# An antibody Fv against phosphocarrier protein HPr

The target was phosphocarrier protein HPr from Eubacterium.

Target sequence (residues written without a prefix): MKSFKHNIKDELGLHARPASVLATEAKKYSSKITVTANDKTVDGASMIGLMTMALKHGQEITINIEGDDEDNAYAGLQALCQESV

Starting Fv (heavy chain H: and light chain L:, each numbered sequentially): VH: EVQLQESGPSLVKPSQTLSLTCSVTGDSITRYYWSWIRKFPGNKLEYMGYISSSGSTTYHPSLKSRISITRDTSKNQYYLQLNSVTTEDTATYYCARYSYYYWGQGTSVTVSS VL: DIVLTQSPATLSVTPGDSVSLSCRASQSIIDDLHWYQQKSHESPRLLIKYASKLLSGIPSRFSGSGSGTDFTLSINSVETEDFGMYFCQQEALEPYTFGGGTKLEIK

Backbone model:
């Protein structure tokens, strides 16, 4: 299992665009990817689940990654979050 | 190769507790997410819940009051316990690993007096 | 809960026919829709993830399409081993749910 924290940079929070970017990346991997914030956990590959969290700019999220390709998913998701989320 | 196999009683009386075991070989149950899914007569499937790599569980809301999913990491097994069964719990029960490429064979359970 | 409605309940076909199986969601699930096959006395077999991503080892005669609420599993030139039940499943929101299934049977 791998995990990292990220603060949402998008000024509108985790809305449709950054949620879509994150979910699209998560779907590349066979690993289970979840996003935790405010004691709620949703599937990182579910754009709808991500948007229902109603996360705002500056909120801290935890990305949890577990599976056969978790090392690749960790690197890809971390880079993506730093660039686009 | 990963293999999952369900075991337990085929007949349970109403109001009793249904207890099933999933035995896993080829993988450690301390990794991945491990699920229980059942198929009712009439071919209806229900996702019952899962246990994560950390041992955290999530259950279908309709079952939450009577379901328990647990594990024994030393035996590489995880378990389903369903309390207070009725005839409506008659089904074939499957264990499966996320992302559902690997399933057990299923075990048929009848709830009947 | 997100309800998945599969139609038709039964499809009777001759080997060699091409068929389409429908799954409709009660609300948009975008592309978080998966397809399973279950033959008699077997466990479910995952065919397609995320509406259209065919899994390795699944014959190319299977394909999936759709997004939002309307999804289709297509089988081009049905073979005798394809008869059985087909289920759709969503993982967009918990609780995860399955459709009621479509039985593909020999005419």

All structures and binding effects described here were predicted by computer, not measured.

## CDR-L1, CDR-L3 and CDR-H1

Step 1 combined I to Y at position L:29 with Y to K at position L:96, and ranked far lower than the starting design. L:I29 had only grazed target I48, and L:Y96 had lightly touched K32 and D43. The variant had no reliable pose, and such faint contacts did not explain the loss.

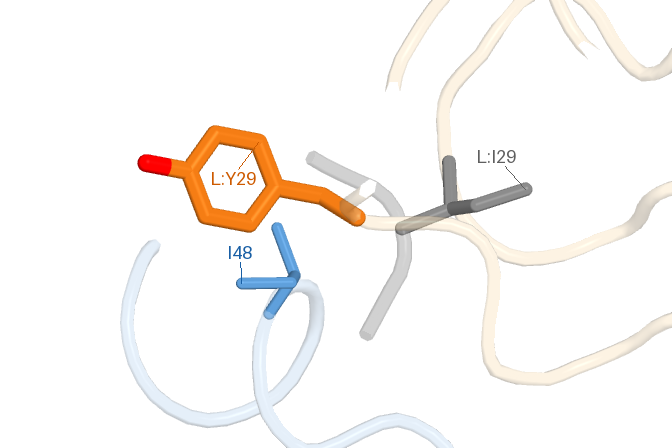
I to Y at L:29 beside target I48, with the old side chain in gray, the new one in orange and the target in blue. The close-ups each come from a single predicted structure, whose polar contacts are dashed; the discussion ignores those that don't recur across predictions.

Step 2, Y to N at position H:32 with I to F at position L:30, outperformed the start in silico and became the baseline. H:N32 kept the backbone hydrogen bond to target E66 but lost the tyrosine's contacts with G67 and D68. L:F30 rested on M47 and I48, as the isoleucine had, and its broader ring may have covered this hydrophobic patch better. Elsewhere, L:D31 gained packing against K27, and L:E91 no longer sat close to the like-charged D43. Neither substitution was tested alone.

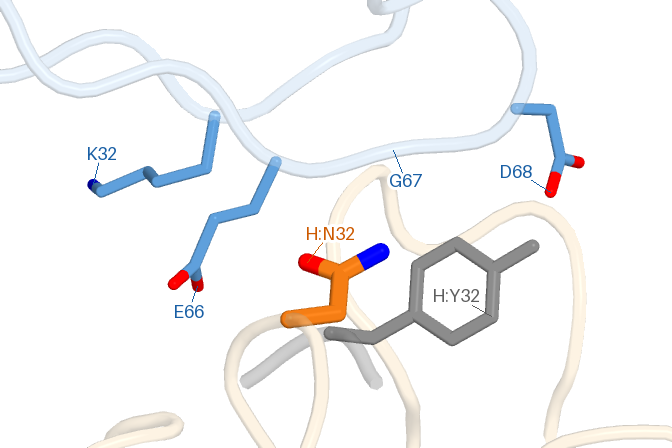
Y to N at H:32, with target K32, E66, G67 and D68.

## Around target K32 and K27

Step 3 paired Y to N at position H:33 with Y to R at position H:98, and came out far behind in the prediction. Both tyrosines had lain against K32, a strand residue whose long hydrocarbon stem suits an aromatic neighbor. Removing both rings may have cost that support, and the model could not place the variant confidently.

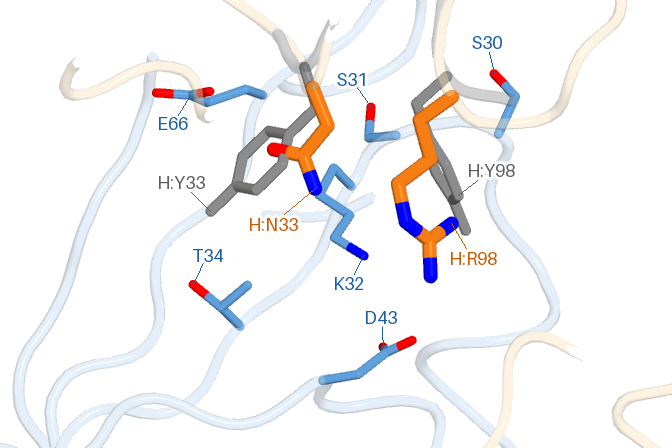
Y to N at H:33 and Y to R at H:98, overlaid on the baseline pose near target S30, K32, D43 and E66.

In step 4, K to W at position L:53 and Y to T at position L:96 were predicted to diminish binding sharply. L:K53 had just brushed K27, and L:Y96 had been marginal to K32 and D43. No dependable pose emerged, for reasons these contacts left unclear.

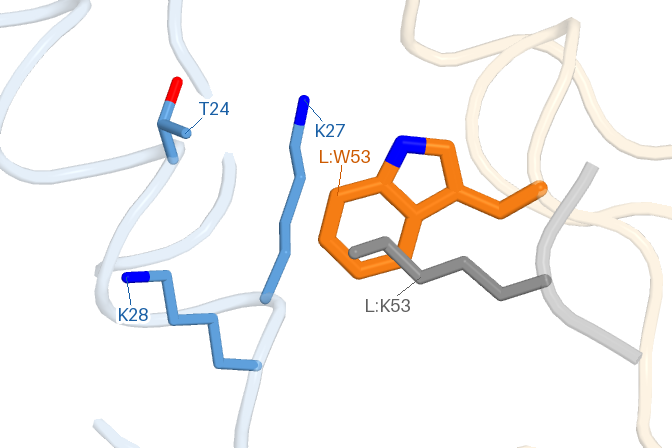
K to W at L:53, with target T24, K27 and K28.

Step 5 made Y to L at position H:98 and S to L at position H:99, and underperformed badly in silico. H:Y98 had packed against K32, while H:S99 had scarcely reached S30. The new pose was uncertain, but leucine may have been a poor stand-in for the flat ring.

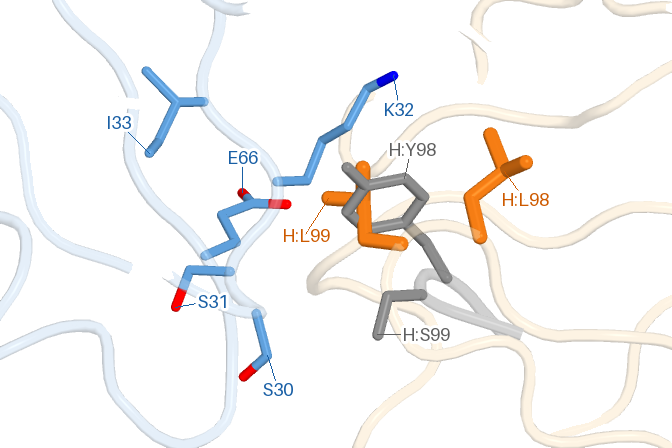
Y to L at H:98 and S to L at H:99, overlaid on the baseline pose near target S30, S31 and K32.

Step 6 brought together Y to L at position H:102, D to A at position L:32 and Y to F at position L:50. It ranked far lower, without a trustworthy pose. H:Y102 had made no steady target contact, but L:D32 had formed a salt bridge with the helix residue K27, and L:Y50 had leaned on the same lysine. Losing a charge and a hydroxyl there was a plausible cause.

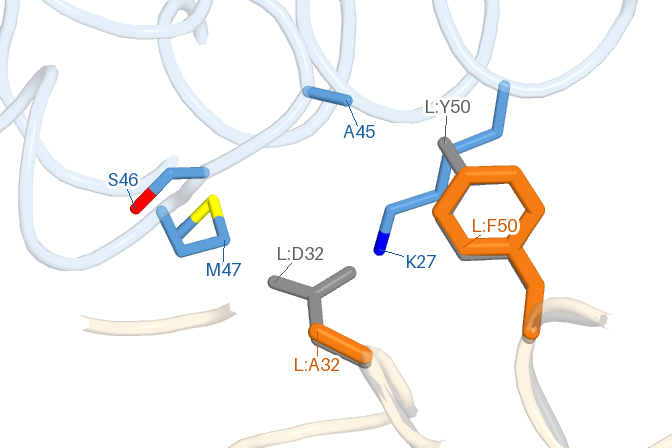
D to A at L:32 and Y to F at L:50, overlaid on the baseline pose near target K27, A45, S46 and M47.

## The E66–D68 stretch and the light-chain contacts

With R to Y at position H:97 and A to Q at position L:92, step 7 fell far behind the baseline in the prediction. H:R97 had made a salt bridge with D68, which neutral tyrosine could not reproduce. L:A92 had hydrogen-bonded to S46 through its backbone, where a longer side chain may have been awkward. The variant's placement was unreliable.

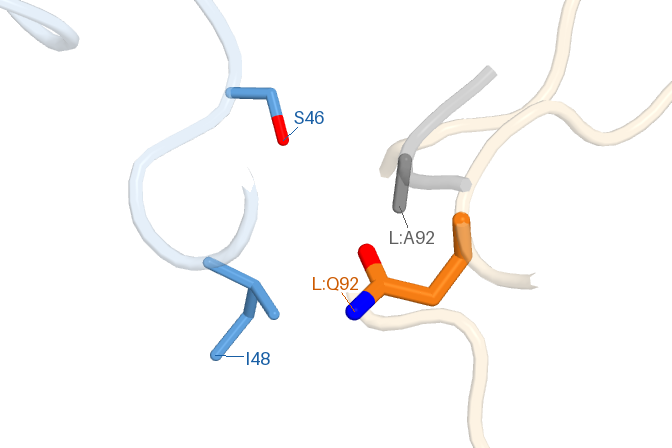
A to Q at L:92, with target S46 and I48.

Step 8 joined S to N at position H:53, Y to H at position H:102 and F to Y at position L:30, and ranked much lower. H:S53 had hydrogen-bonded to E66, H:Y102 had lacked a steady contact, and L:F30 had covered M47 and I48. A hydroxyl may have suited that nonpolar patch poorly, though no convincing pose was available to show it.

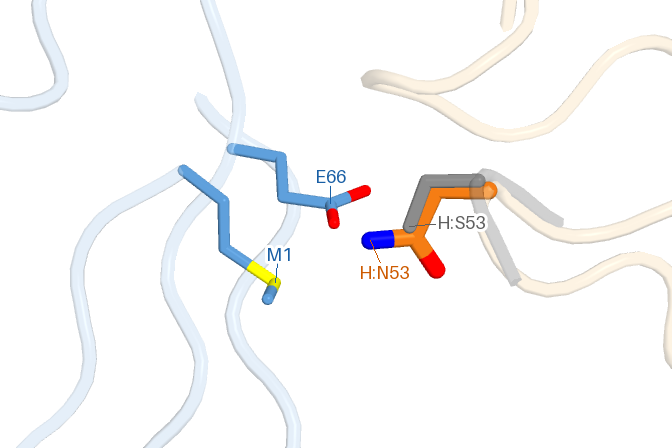
S to N at H:53, overlaid on the baseline pose near target M1 and E66.

In step 9, S to H at position H:53 and G to E at position H:55 were predicted to boost binding, and both entered the baseline. H:H53 traded the serine's hydrogen bond to E66 for packing against M1 and E66, perhaps a benefit of its wider ring. Position H:55 had no steady target contact before or after, although an indirect effect remained possible. L:Y50 gained contact with A45, while L:D31 lost its packing on K27.

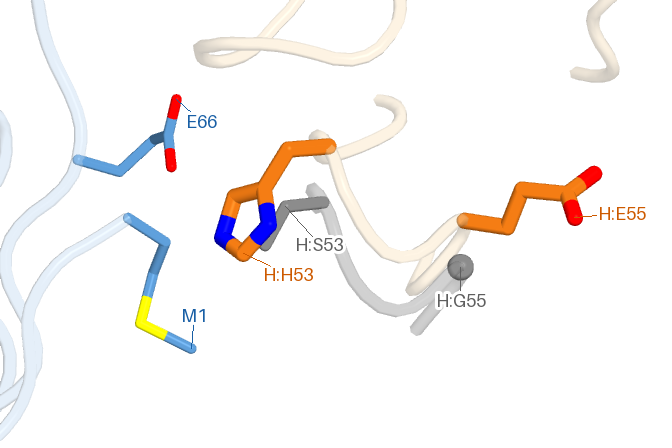
S to H at H:53 and G to E at H:55, with target M1 and E66.

Step 10, Y to F at position H:33 with Y to L at position L:50, underperformed heavily in silico. H:Y33 had rested against K32 and E66, and L:Y50 against K27 and A45. Both replacements were purely nonpolar, possibly a poor match for these charged surroundings. The model settled on no clear pose.

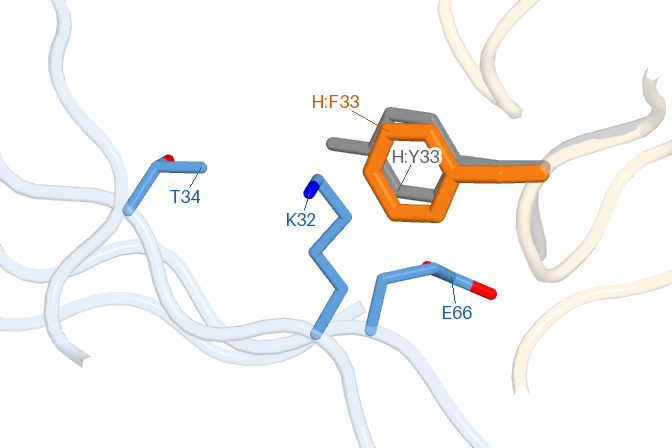
Y to F at H:33, overlaid on the baseline pose near target K32, T34 and E66.

Step 11 introduced R to W at position H:31 and S to R at position L:28, and ranked far lower. H:R31 had barely reached E66, whereas the tryptophan hydrogen-bonded to it and packed along E66, G67 and D68. L:R28 only skimmed I48, like the serine before it. The added contacts did not explain the drop, but removing a positive charge near an acidic stretch may have contributed.

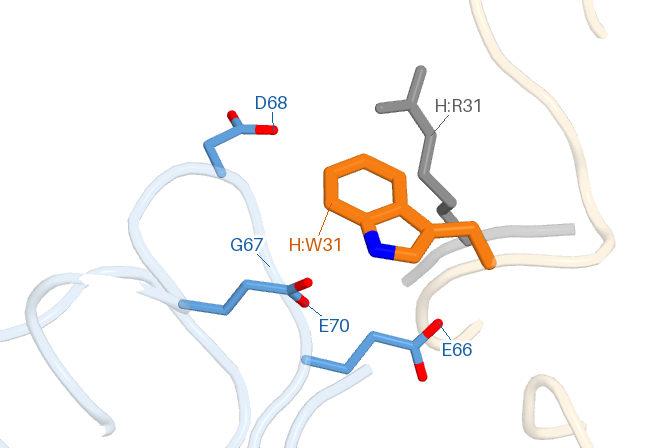
R to W at H:31, with target E66, G67, D68 and E70.

## CDR-H3 and the surface around S30 and K32

Step 12 coupled S to D at position H:99 with Y to L at position L:96, and came out far behind in the prediction, with no credible pose. The original residues had only grazed S30 and K32, respectively. Every variant replacing L:Y96 had fared poorly, hinting at a structural role, though each had carried another substitution.

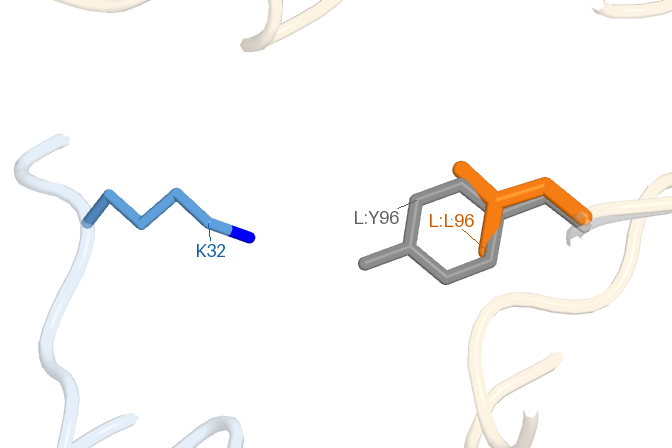
Y to L at L:96, overlaid on the baseline pose near target K32.

Step 13, S to N at position H:99 and D to I at position L:32, was predicted to diminish binding greatly. The Fv adopted a different pose, and H:N99 lost the serine's faint contact with S30. L:D32 had by then only lightly touched K27, A45, S46 and M47, and the isoleucine packed on A16 instead. The aspartate's charge may still have helped orient the light chain.

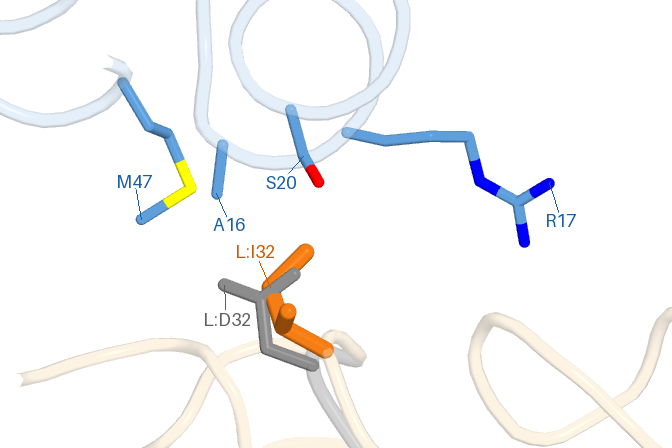
D to I at L:32, with the old binder overlaid on the new pose near target A16, R17, S20 and M47.

Step 14 combined Y to R at position H:33, H to S at position H:53 and S to P at position H:99. It outperformed the baseline in silico, and all three were carried forward. H:R33 kept the packing against K32 and formed a salt bridge with E66, which may have outweighed its closeness to the positive lysine. The restored H:S53 gave up packing on M1 and E66 for backbone and side-chain hydrogen bonds to E66. H:P99 settled against S30 and may have stiffened the loop.

Elsewhere, H:N32 exchanged its backbone bond to E66 for packing on G67 and a hydrogen bond to D68, and L:E91 again lay near D43. The gain could not be assigned to any one substitution.

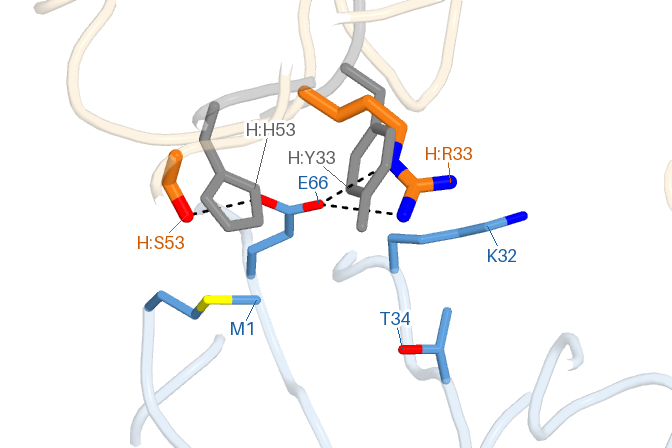
Y to R at H:33 and H to S at H:53, with target M1, K32, T34 and E66.

In step 15, S to G at position H:54 and Y to G at position H:98 ranked far lower and left the pose undetermined. H:S54 had hardly touched M1, but H:Y98 had supported K32. Glycine removed that surface and may also have loosened both loops.

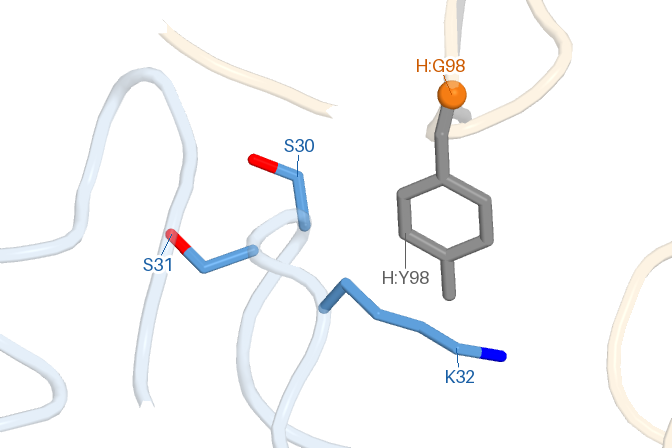
Y to G at H:98, overlaid on the baseline pose near target S30, S31 and K32.

## The D68 and M47–I48 flanks

Step 16 paired N to W at position H:32 with L to I at position L:93, and underperformed severely in silico, with no secure pose. H:N32 had engaged G67 and D68, and L:L93 had packed on I48. Tyrosine had fitted at H:32 earlier, so an aromatic ring as such was probably not the problem. Tryptophan's extra bulk or isoleucine's different branching may have been.

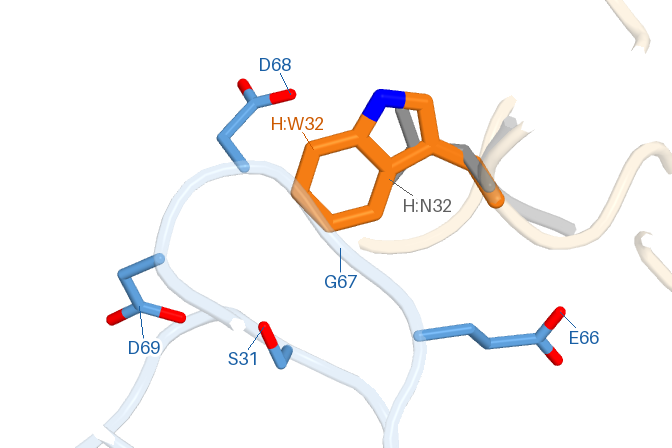
N to W at H:32, overlaid on the baseline pose near target E66, G67 and D68.

Step 17, R to T at position H:97 and F to R at position L:30, came out far behind in the prediction. It removed the arginine paired with D68 and put a charge where phenylalanine had met the nonpolar M47. Either could have accounted for the lack of a reliable pose.

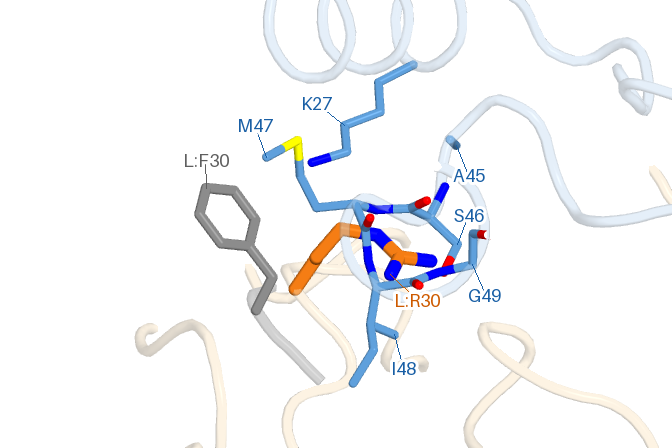
F to R at L:30, overlaid on the baseline pose near target K27, M47 and I48.

## What the predictions favor

The best design came from step 14 and ranked far higher than the start, with a confidently predicted interface. It differed from the start by H:N32, H:R33, H:E55, H:P99 and L:F30.

Its sequence was: VH: EVQLQESGPSLVKPSQTLSLTCSVTGDSITRNRWSWIRKFPGNKLEYMGYISSSESTTYHPSLKSRISITRDTSKNQYYLQLNSVTTEDTATYYCARYPYYYWGQGTSVTVSS VL: DIVLTQSPATLSVTPGDSVSLSCRASQSIFDDLHWYQQKSHESPRLLIKYASKLLSGIPSRFSGSGSGTDFTLSINSVETEDFGMYFCQQEALEPYTFGGGTKLEIK

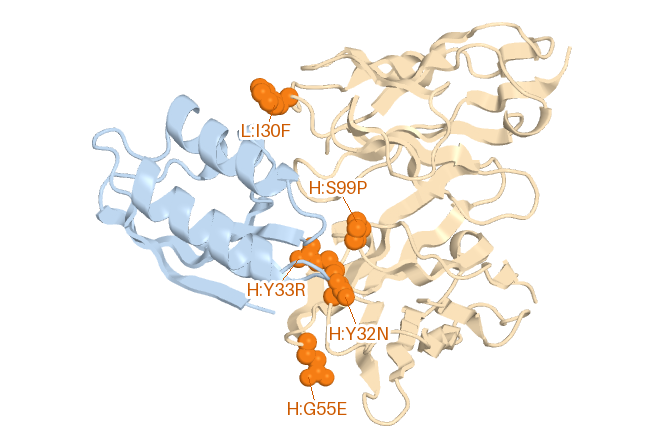
The whole complex, with the target in pale blue, the binder in pale orange and the side chains that differ from the start as orange spheres.

The predictions favored positive and hydrogen-bonding partners for the target's acidic stretch: H:R33 and H:S53 at E66, and H:R97 and H:N32 at D68. The target's lysines were matched by tyrosines and acids, with H:Y98 and L:E91 at K32, and L:Y50 and L:D31 at K27. The M47–I48 patch suited nonpolar L:F30 and L:L93. Compact residues served beside the target's loop serines, with H:P99 packing on S30 and the backbone of L:A92 bonding to S46.

The predictions argued against replacing H:R97, H:Y98, L:D32, L:Y50 or L:Y96, adding polarity at L:30, or placing tryptophan at H:31 or H:32. Because substitutions always came in groups, each of these cautions remained an inference.